Student: What is the target, and where does the binder sit?

Tutor: It is a putative host cell surface-exposed lipoprotein with an Ltp-like HTH domain, from the Terrabacteria group; the sequence may be just one domain. A nanobody is modelled against its N-terminal portion, on helices and loops that mix hydrophobic and acidic side chains. The structures and the effect of every swap are computed, not measured.

Student: The target sequence is: MSAFSREGLIEQLEYEGFSAADATFAVDSITVDWNVQAAKSAQDYLEMSGFSRSGLIEQLVYEGFTPAQAEYGVAAAGL

The starting nanobody, numbered sequentially along its chain, is: EVQLVESGGGLVQAGGSLRLSCVASGIDLELYVMAWYRQPPGNERDWVATIVLDLTKYADSVKGRFTVSRDNAKNTLYLQMNSLEPEDTATYYCWDLINDIWGQGTLVTVSS

Here is the predicted structure of the unmutated complex.
């Protein structure tokens, strides 16, 4: 799975050795449509297993998406 | 339609140098998180380096020997590989993390 929430991308860069400050600055400076990322994440989860609408929203929020992004993503994926 | 095309791979003797290129279309590389990965024969892909803005990080195994750079006018990402070792033999890929787009890969073979 290769979709990222804002928080998830910051964590990925920290794992690679970037400082928290550098990772946060970089993620907030680059081009990302977080709604599109949420939609990709929702689609990835649905390809692996079934989810209710509310269950998938909760999963995306757990991944670090905002509730609004999670709702967008789940709707874009067809739920 | 984002596309990434790697080139510059080949056969090189241990201790030698090689520069890989990744030409991008459909995005402005300067505004994305880009990475180099490599897949040694029969193994999983390994992280090599990441560049975002002007910030870079490298895997410990290549630190000091490999350098990532970007030419914004050519929309091209480079991996300069120096002091190559047989263990560097792999197919090298560039990756756009945000769009989840990989290039086709370019093979680097380092002989003794």
């Amino acid at each position: 799975m290769s979709a990222f929430s804002r928080e998830g991308l910051i964590e990925q860069l920290e794992y690679e050795g970037f400082s928290a400050a550098d990772a946060t600055f970089a993620v907030d400076s680059i081009t990302v449509d977080w709604n599109v990322q949420a939609a990709k994440s929702a689609q990835d989860y649905l390809e692996m297993s079934g989810f209710s609408r509310s269950g998938l929203i909760e999963q995306l929020v757990y991944e670090g998406f905002t509730p609004a992004q999670a709702e967008y993503g789940v709707a874009a994926a067809g739920l | 339609e984002v596309q990434l095309v790697e080139s510059g791979g080949g056969l090189v003797q241990a201790g030698g140098s090689l520069r890989l290129s990744c030409v991008a279309s459909g995005i402005d590389l300067e505004l994305y998180v880009m990475a180099w990965y490599r897949q040694p024969p029969g193994n999983e892909r390994d992280w090599v380096a990441t560049i975002v803005l002007d910030l870079t990080k490298y895997a410990d195994s290549v630190k000091g020997r490999f350098t990532v750079s970007r030419d914004n006018a050519k929309n091209t990402l480079y991996l300069q590989m120096n002091s190559l070792e047989p263990e560097d033999t792999a197919t090298y890929y560039c990756w756009d993390l945000i769009n989840d787009i990989w290039g086709q890969g370019t093979l680097v073979t380092v002989s003794s």

The first step is K57Q, in CDR2. What happens?

Tutor: The binder's K57 lies against target G17 and F18, hydrogen bonding to the G17 backbone. The predicted effect is positive, making this the current lead. Glutamine keeps those contacts and adds target E16, perhaps fitting this turn more closely.

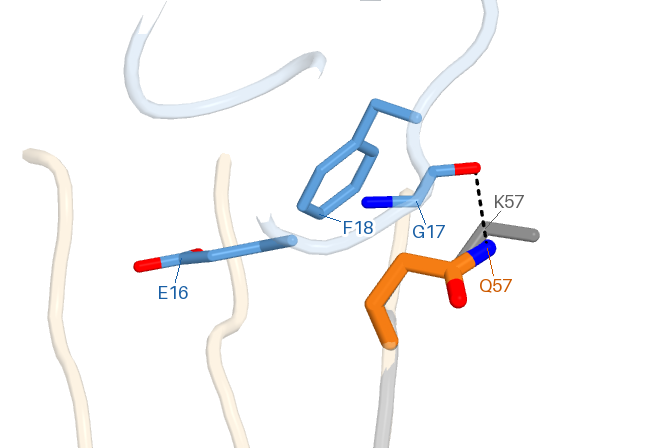
K57Q beside target E16, G17 and F18, with the old side chain gray, the new one orange and target residues blue. Dashes in these pictures mark polar contacts in a single prediction; the text follows the consensus of the predictions, so the two can differ.

Student: What about T50N?

Tutor: T50 hydrogen bonds to target E16 and touches F18. The predicted effect is strongly negative. No reliable pose emerges, which suggests that polarity alone cannot replace threonine's geometry.

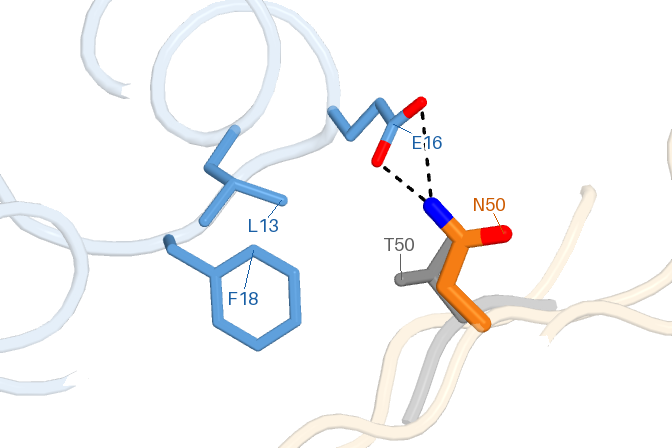
T50N with target L13, E16 and F18.

Student: And L53P?

Tutor: L53 rests on target F25, A26, S29 and I30. The prediction is negative. Proline keeps only I30, and although contacts form elsewhere, binder Q57 loses its hydrogen bond. The rigid ring may reshape CDR2.

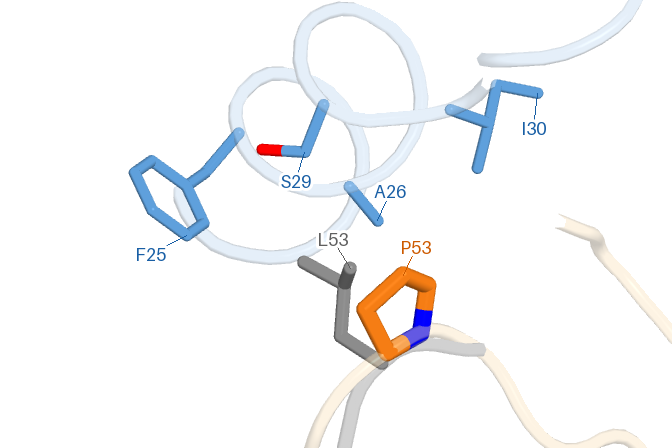
L53P with target F25, A26, S29 and I30.

Student: How does L53V compare?

Tutor: Replacing the same leucine on that patch leaves the prediction about level. Valine holds target F25 and A26, while binder L97 picks up target F4. A smaller aliphatic group seems adequate, but the lead keeps leucine.

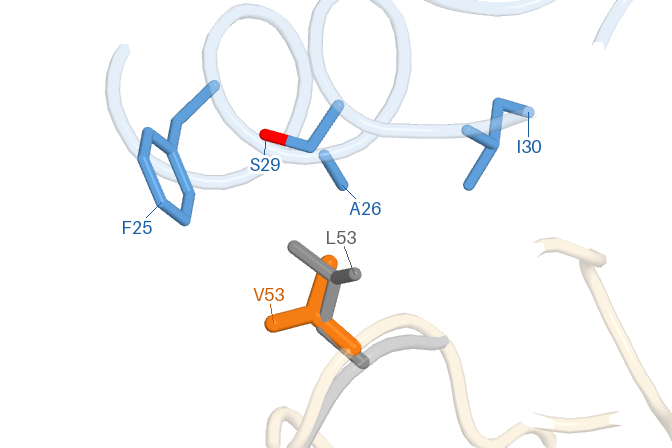
L53V with target F25, A26, S29 and I30.

Student: What does N99T do in CDR3?

Tutor: N99 hydrogen bonds through its backbone to target K40. The predicted effect is neutral, and the swap is not kept. Threonine only grazes K40, but a bond from binder D100 to target S2 may compensate.

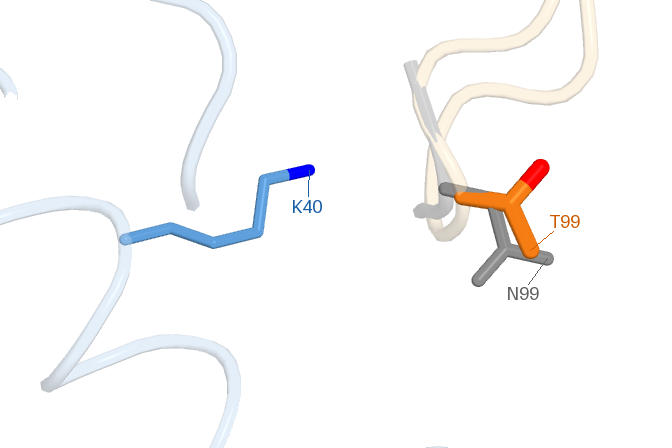
N99T with target K40.

Student: And Q57R+N99T?

Tutor: Q57 contacts target E16, G17 and F18, and N99 bonds to K40. This pair comes out negative. Arginine retains glutamine's contacts, and threonine again hardly reaches K40. Since N99T alone is neutral, arginine is the likelier cause, though the contacts do not show why.

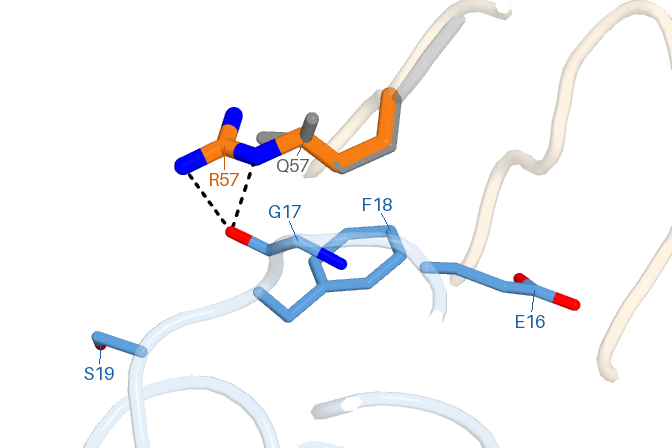
Q57R with target E16, G17, F18 and S19.

Student: What about L97M+D100L?

Tutor: L97 only brushes target F4, while D100 sits against S2. The predicted effect is positive, and both swaps join K57Q in the current lead. M97 settles on F4, L100 covers target M1, S2 and A3, and binder W95 reaches M1, although I98 loses its backbone bond to target Q37. Better hydrophobic coverage of the N-terminus is plausible, but neither swap can take sole credit.

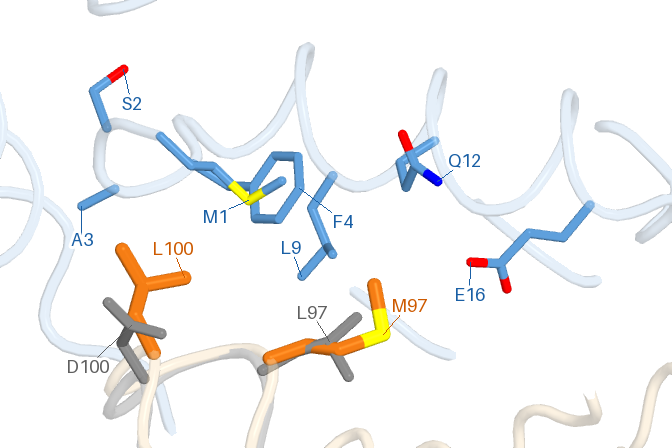
L97M+D100L with target M1, S2, A3 and F4.

Student: How does L31E+L53Y fare?

Tutor: L31, in CDR1, skims target I30 and T31; L53 covers F25, A26 and S29. The result is negative. E31 stays peripheral, while tyrosine bonds to the S29 backbone and touches I30 but leaves F25 and A26. The new bond may not repay the lost packing, though glutamate could also contribute.

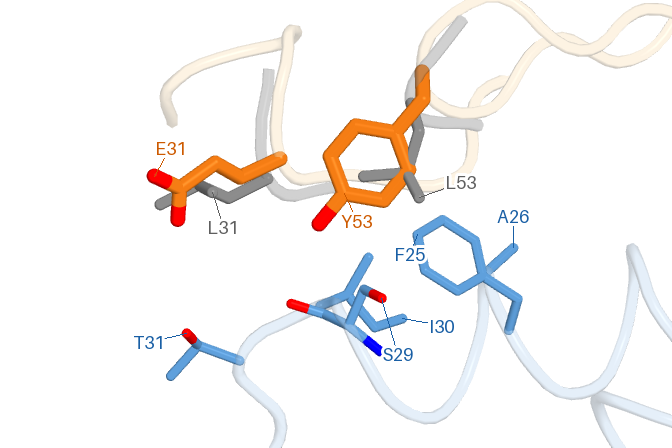
L31E+L53Y with target F25, A26, S29, I30 and T31.

Student: And M97Q?

Tutor: M97 lies against target F4. Here the predicted effect is strongly negative, and the binder cannot be placed with confidence. Glutamine is similar in length, so its polar amide probably suits this aromatic neighbor poorly.

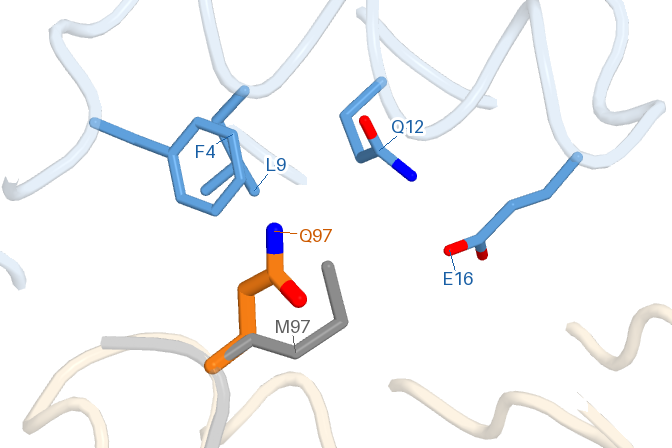
M97Q laid onto the earlier design's pose, with target F4, L9, Q12 and E16.

Student: What happens with L55F+L100V?

Tutor: L55 touches target F18 and D22, and L100 spans M1 to A3. Together the swaps have a negative predicted effect. Phenylalanine adds target F25 and A26, while valine scarcely meets M1 and S2. Lost N-terminal packing may matter, but this step cannot separate the two.

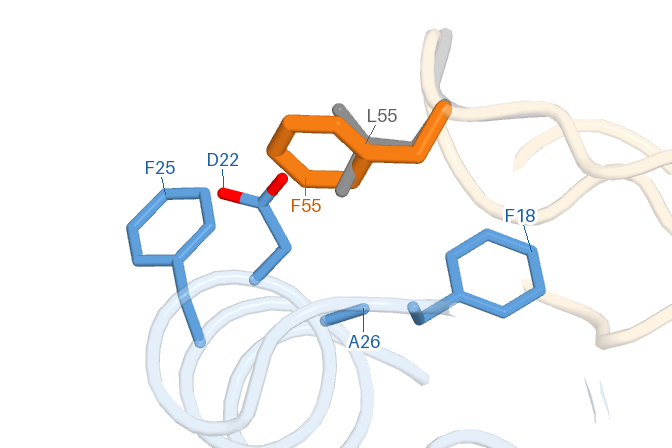
L55F with target F18, D22, F25 and A26.

Student: And L53K+W95V?

Tutor: L53 rests on target F25, A26 and S29, and W95 on M1. The prediction is negative. Lysine keeps only S29, and V95 has no stable contact. Binder I98 gains contacts with target I30 and Q37, apparently too little to offset the hydrophobic losses.

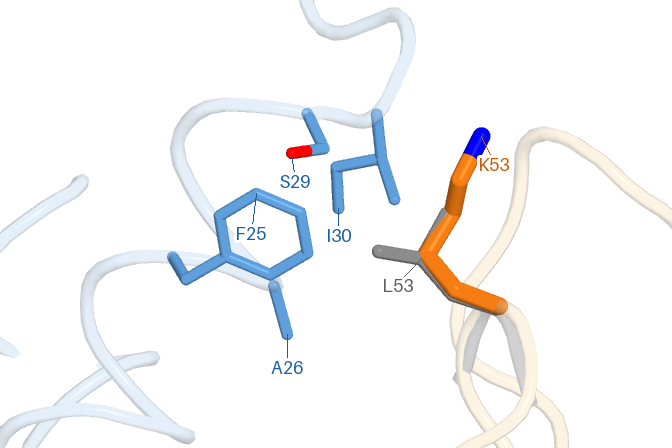
L53K with target F25, A26, S29 and I30.

Student: What does T50I do?

Tutor: T50 supplies the hydrogen bond to target E16, beside F18. A large negative effect is predicted. Isoleucine touches both but cannot make that bond, and binder Q57 loses contact with E16. Taken with T50N, this points to a need for a small, precisely placed hydroxyl.

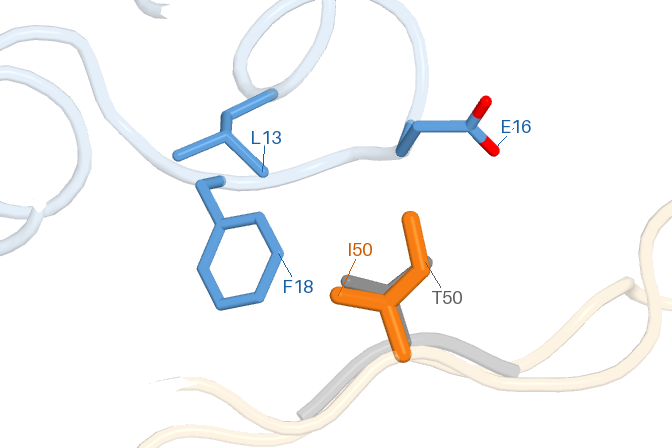
T50I with target L13, E16 and F18.

Student: How about I98V?

Tutor: I98 leans on target V32. The prediction is essentially unchanged, so isoleucine stays. Valine still reaches V32, and binder M97 adds target L9, so the extra carbon seems dispensable.

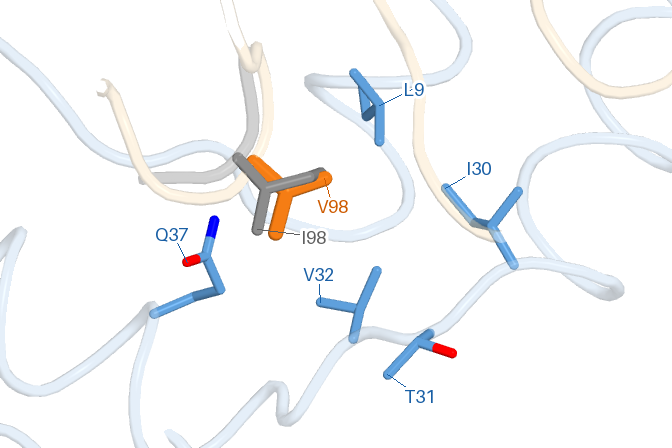
I98V with target L9, I30, T31, V32 and Q37.

Student: What about L100V alone?

Tutor: L100 covers target M1, S2 and A3. The swap's predicted effect is negative. Valine holds only A3, and although binder I98 gains target I30, leucine's longer reach appears useful.

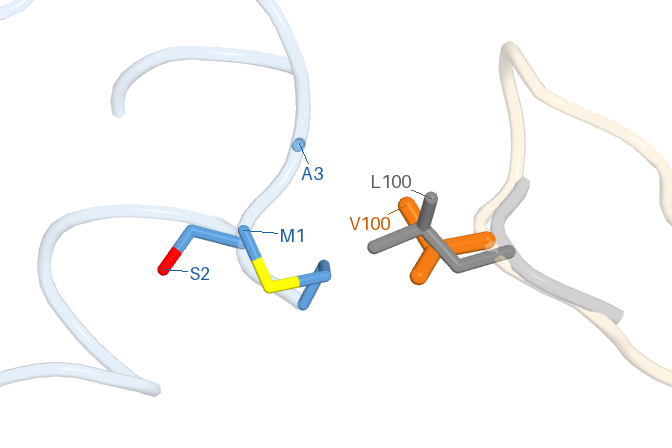
L100V with target M1, S2 and A3.

Student: And Q57V+I98F?

Tutor: Q57 bonds to the target's G17 backbone, between E16 and F18, and I98 touches V32. This step is strongly negative. Valine keeps the packing without the hydrogen bond, while phenylalanine adds target L9. The missing bond is a plausible cause, but the bulkier ring may share responsibility.

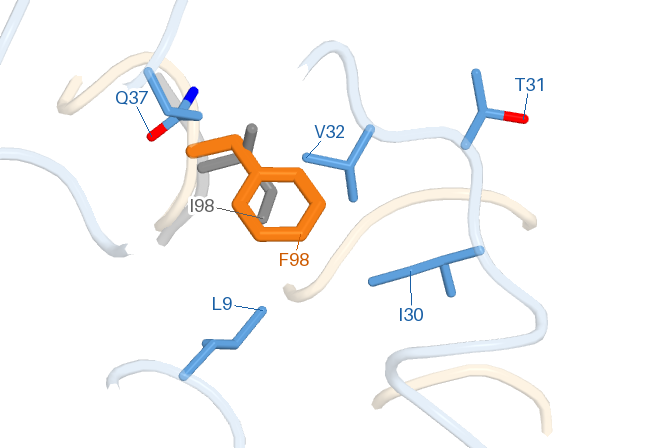
I98F with target L9, I30, T31, V32 and Q37.

Student: What comes of L31N+M97V?

Tutor: L31 makes only glancing contact with target I30 and T31, and M97 rests on F4. The predicted effect is positive, and both enter the current lead. N31 forms a backbone-to-backbone hydrogen bond with T31, V97 keeps F4, and binder V33 and I98 both gain target I30. The starting leucine also makes that backbone bond, so the pair may help the loops settle into a shape that restores it.

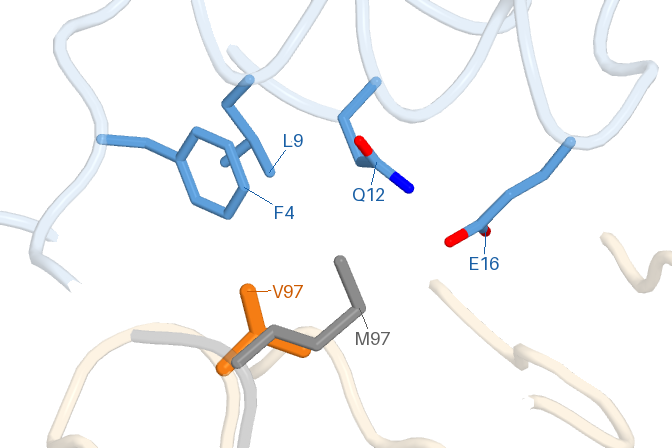
M97V with target F4, L9, Q12 and E16.

Student: How does Q57G fare?

Tutor: Q57 lies along target E16, G17 and F18, with its bond to G17. The prediction turns sharply negative. Glycine hardly meets E16 and F18, and binder N31, Y32 and V33 lose their contacts with target T31 and I30. The side chain at 57 may therefore help orient the whole nanobody.

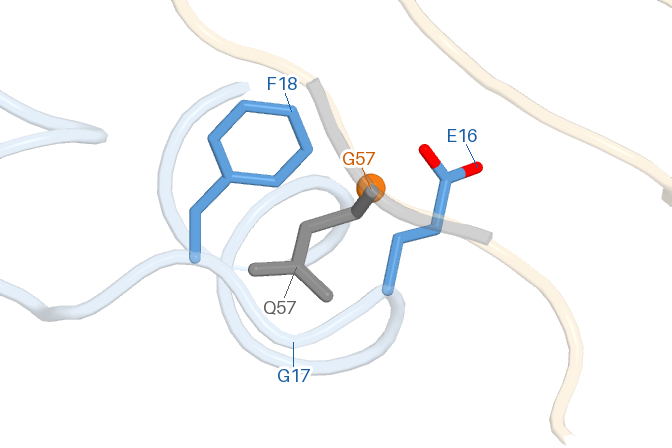
Q57G with target E16, G17 and F18.

Student: And N31I?

Tutor: N31 pairs its backbone with that of target T31. The predicted effect is negative. Isoleucine only grazes I30 and T31, while binder Y32 loses T31 and I98 loses I30. Asparagine may better support the loop shape these contacts need.

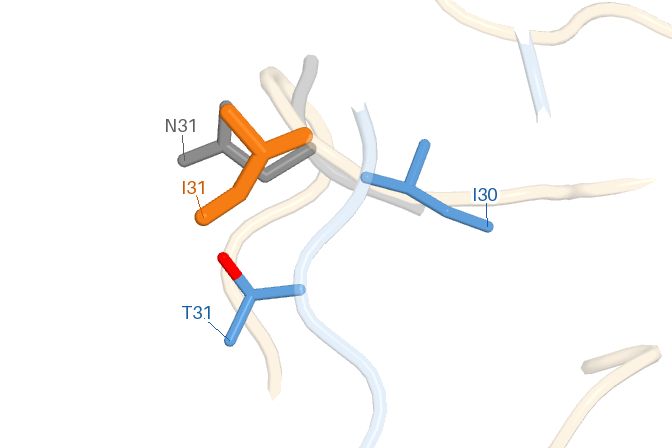
N31I with target I30 and T31.

Student: What about L55Y?

Tutor: L55 sits against target F18 and D22. This comes out negative, even though tyrosine keeps both and adds F25 and A26. The contacts do not explain it, but they do show that touching more residues need not improve a prediction.

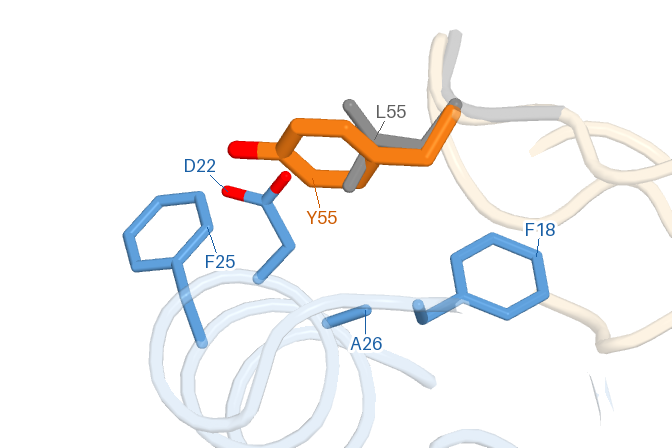
L55Y with target F18, D22, F25 and A26.

Student: Which design is best overall?

Tutor: The current lead, L31N+K57Q+L97V+D100L relative to the start. The combined predicted effect is strongly positive, and the interface is modelled with confidence.

Its sequence is: EVQLVESGGGLVQAGGSLRLSCVASGIDLENYVMAWYRQPPGNERDWVATIVLDLTQYADSVKGRFTVSRDNAKNTLYLQMNSLEPEDTATYYCWDVINLIWGQGTLVTVSS

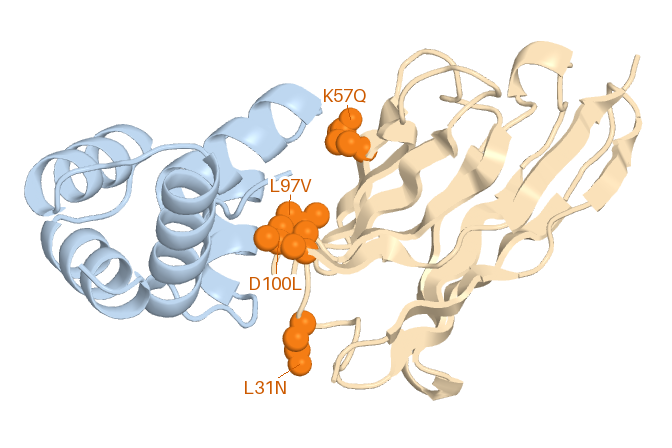
The final complex, with the target pale blue, the binder pale orange and side chains that differ from the start as orange spheres.

Student: So what does this target want from a binder?

Tutor: The predictions favor two polar anchors in CDR2: threonine at 50, bonding to target E16, and glutamine at 57, bonding to the G17 backbone. Around them, the binder's aliphatic V52, L53 and L55 cover target F18 and the helix from D22 to S29, with valine tolerated at 53.

In CDR3 they favor hydrophobic side chains: valine or methionine at 97 against target F4, isoleucine or valine at 98 against V32, and W95 and L100 over the target's N-terminus. In CDR1, asparagine at 31 goes with a backbone bond to target T31.

They argue against replacing T50, removing the hydrogen-bonding side chain at 57 or lengthening it to arginine, and putting glutamine at 97, proline at 53, isoleucine at 31 or valine at 100. Aromatic rings at 55 also look unfavorable, as do tyrosine and lysine at 53, although those two appear only in paired swaps.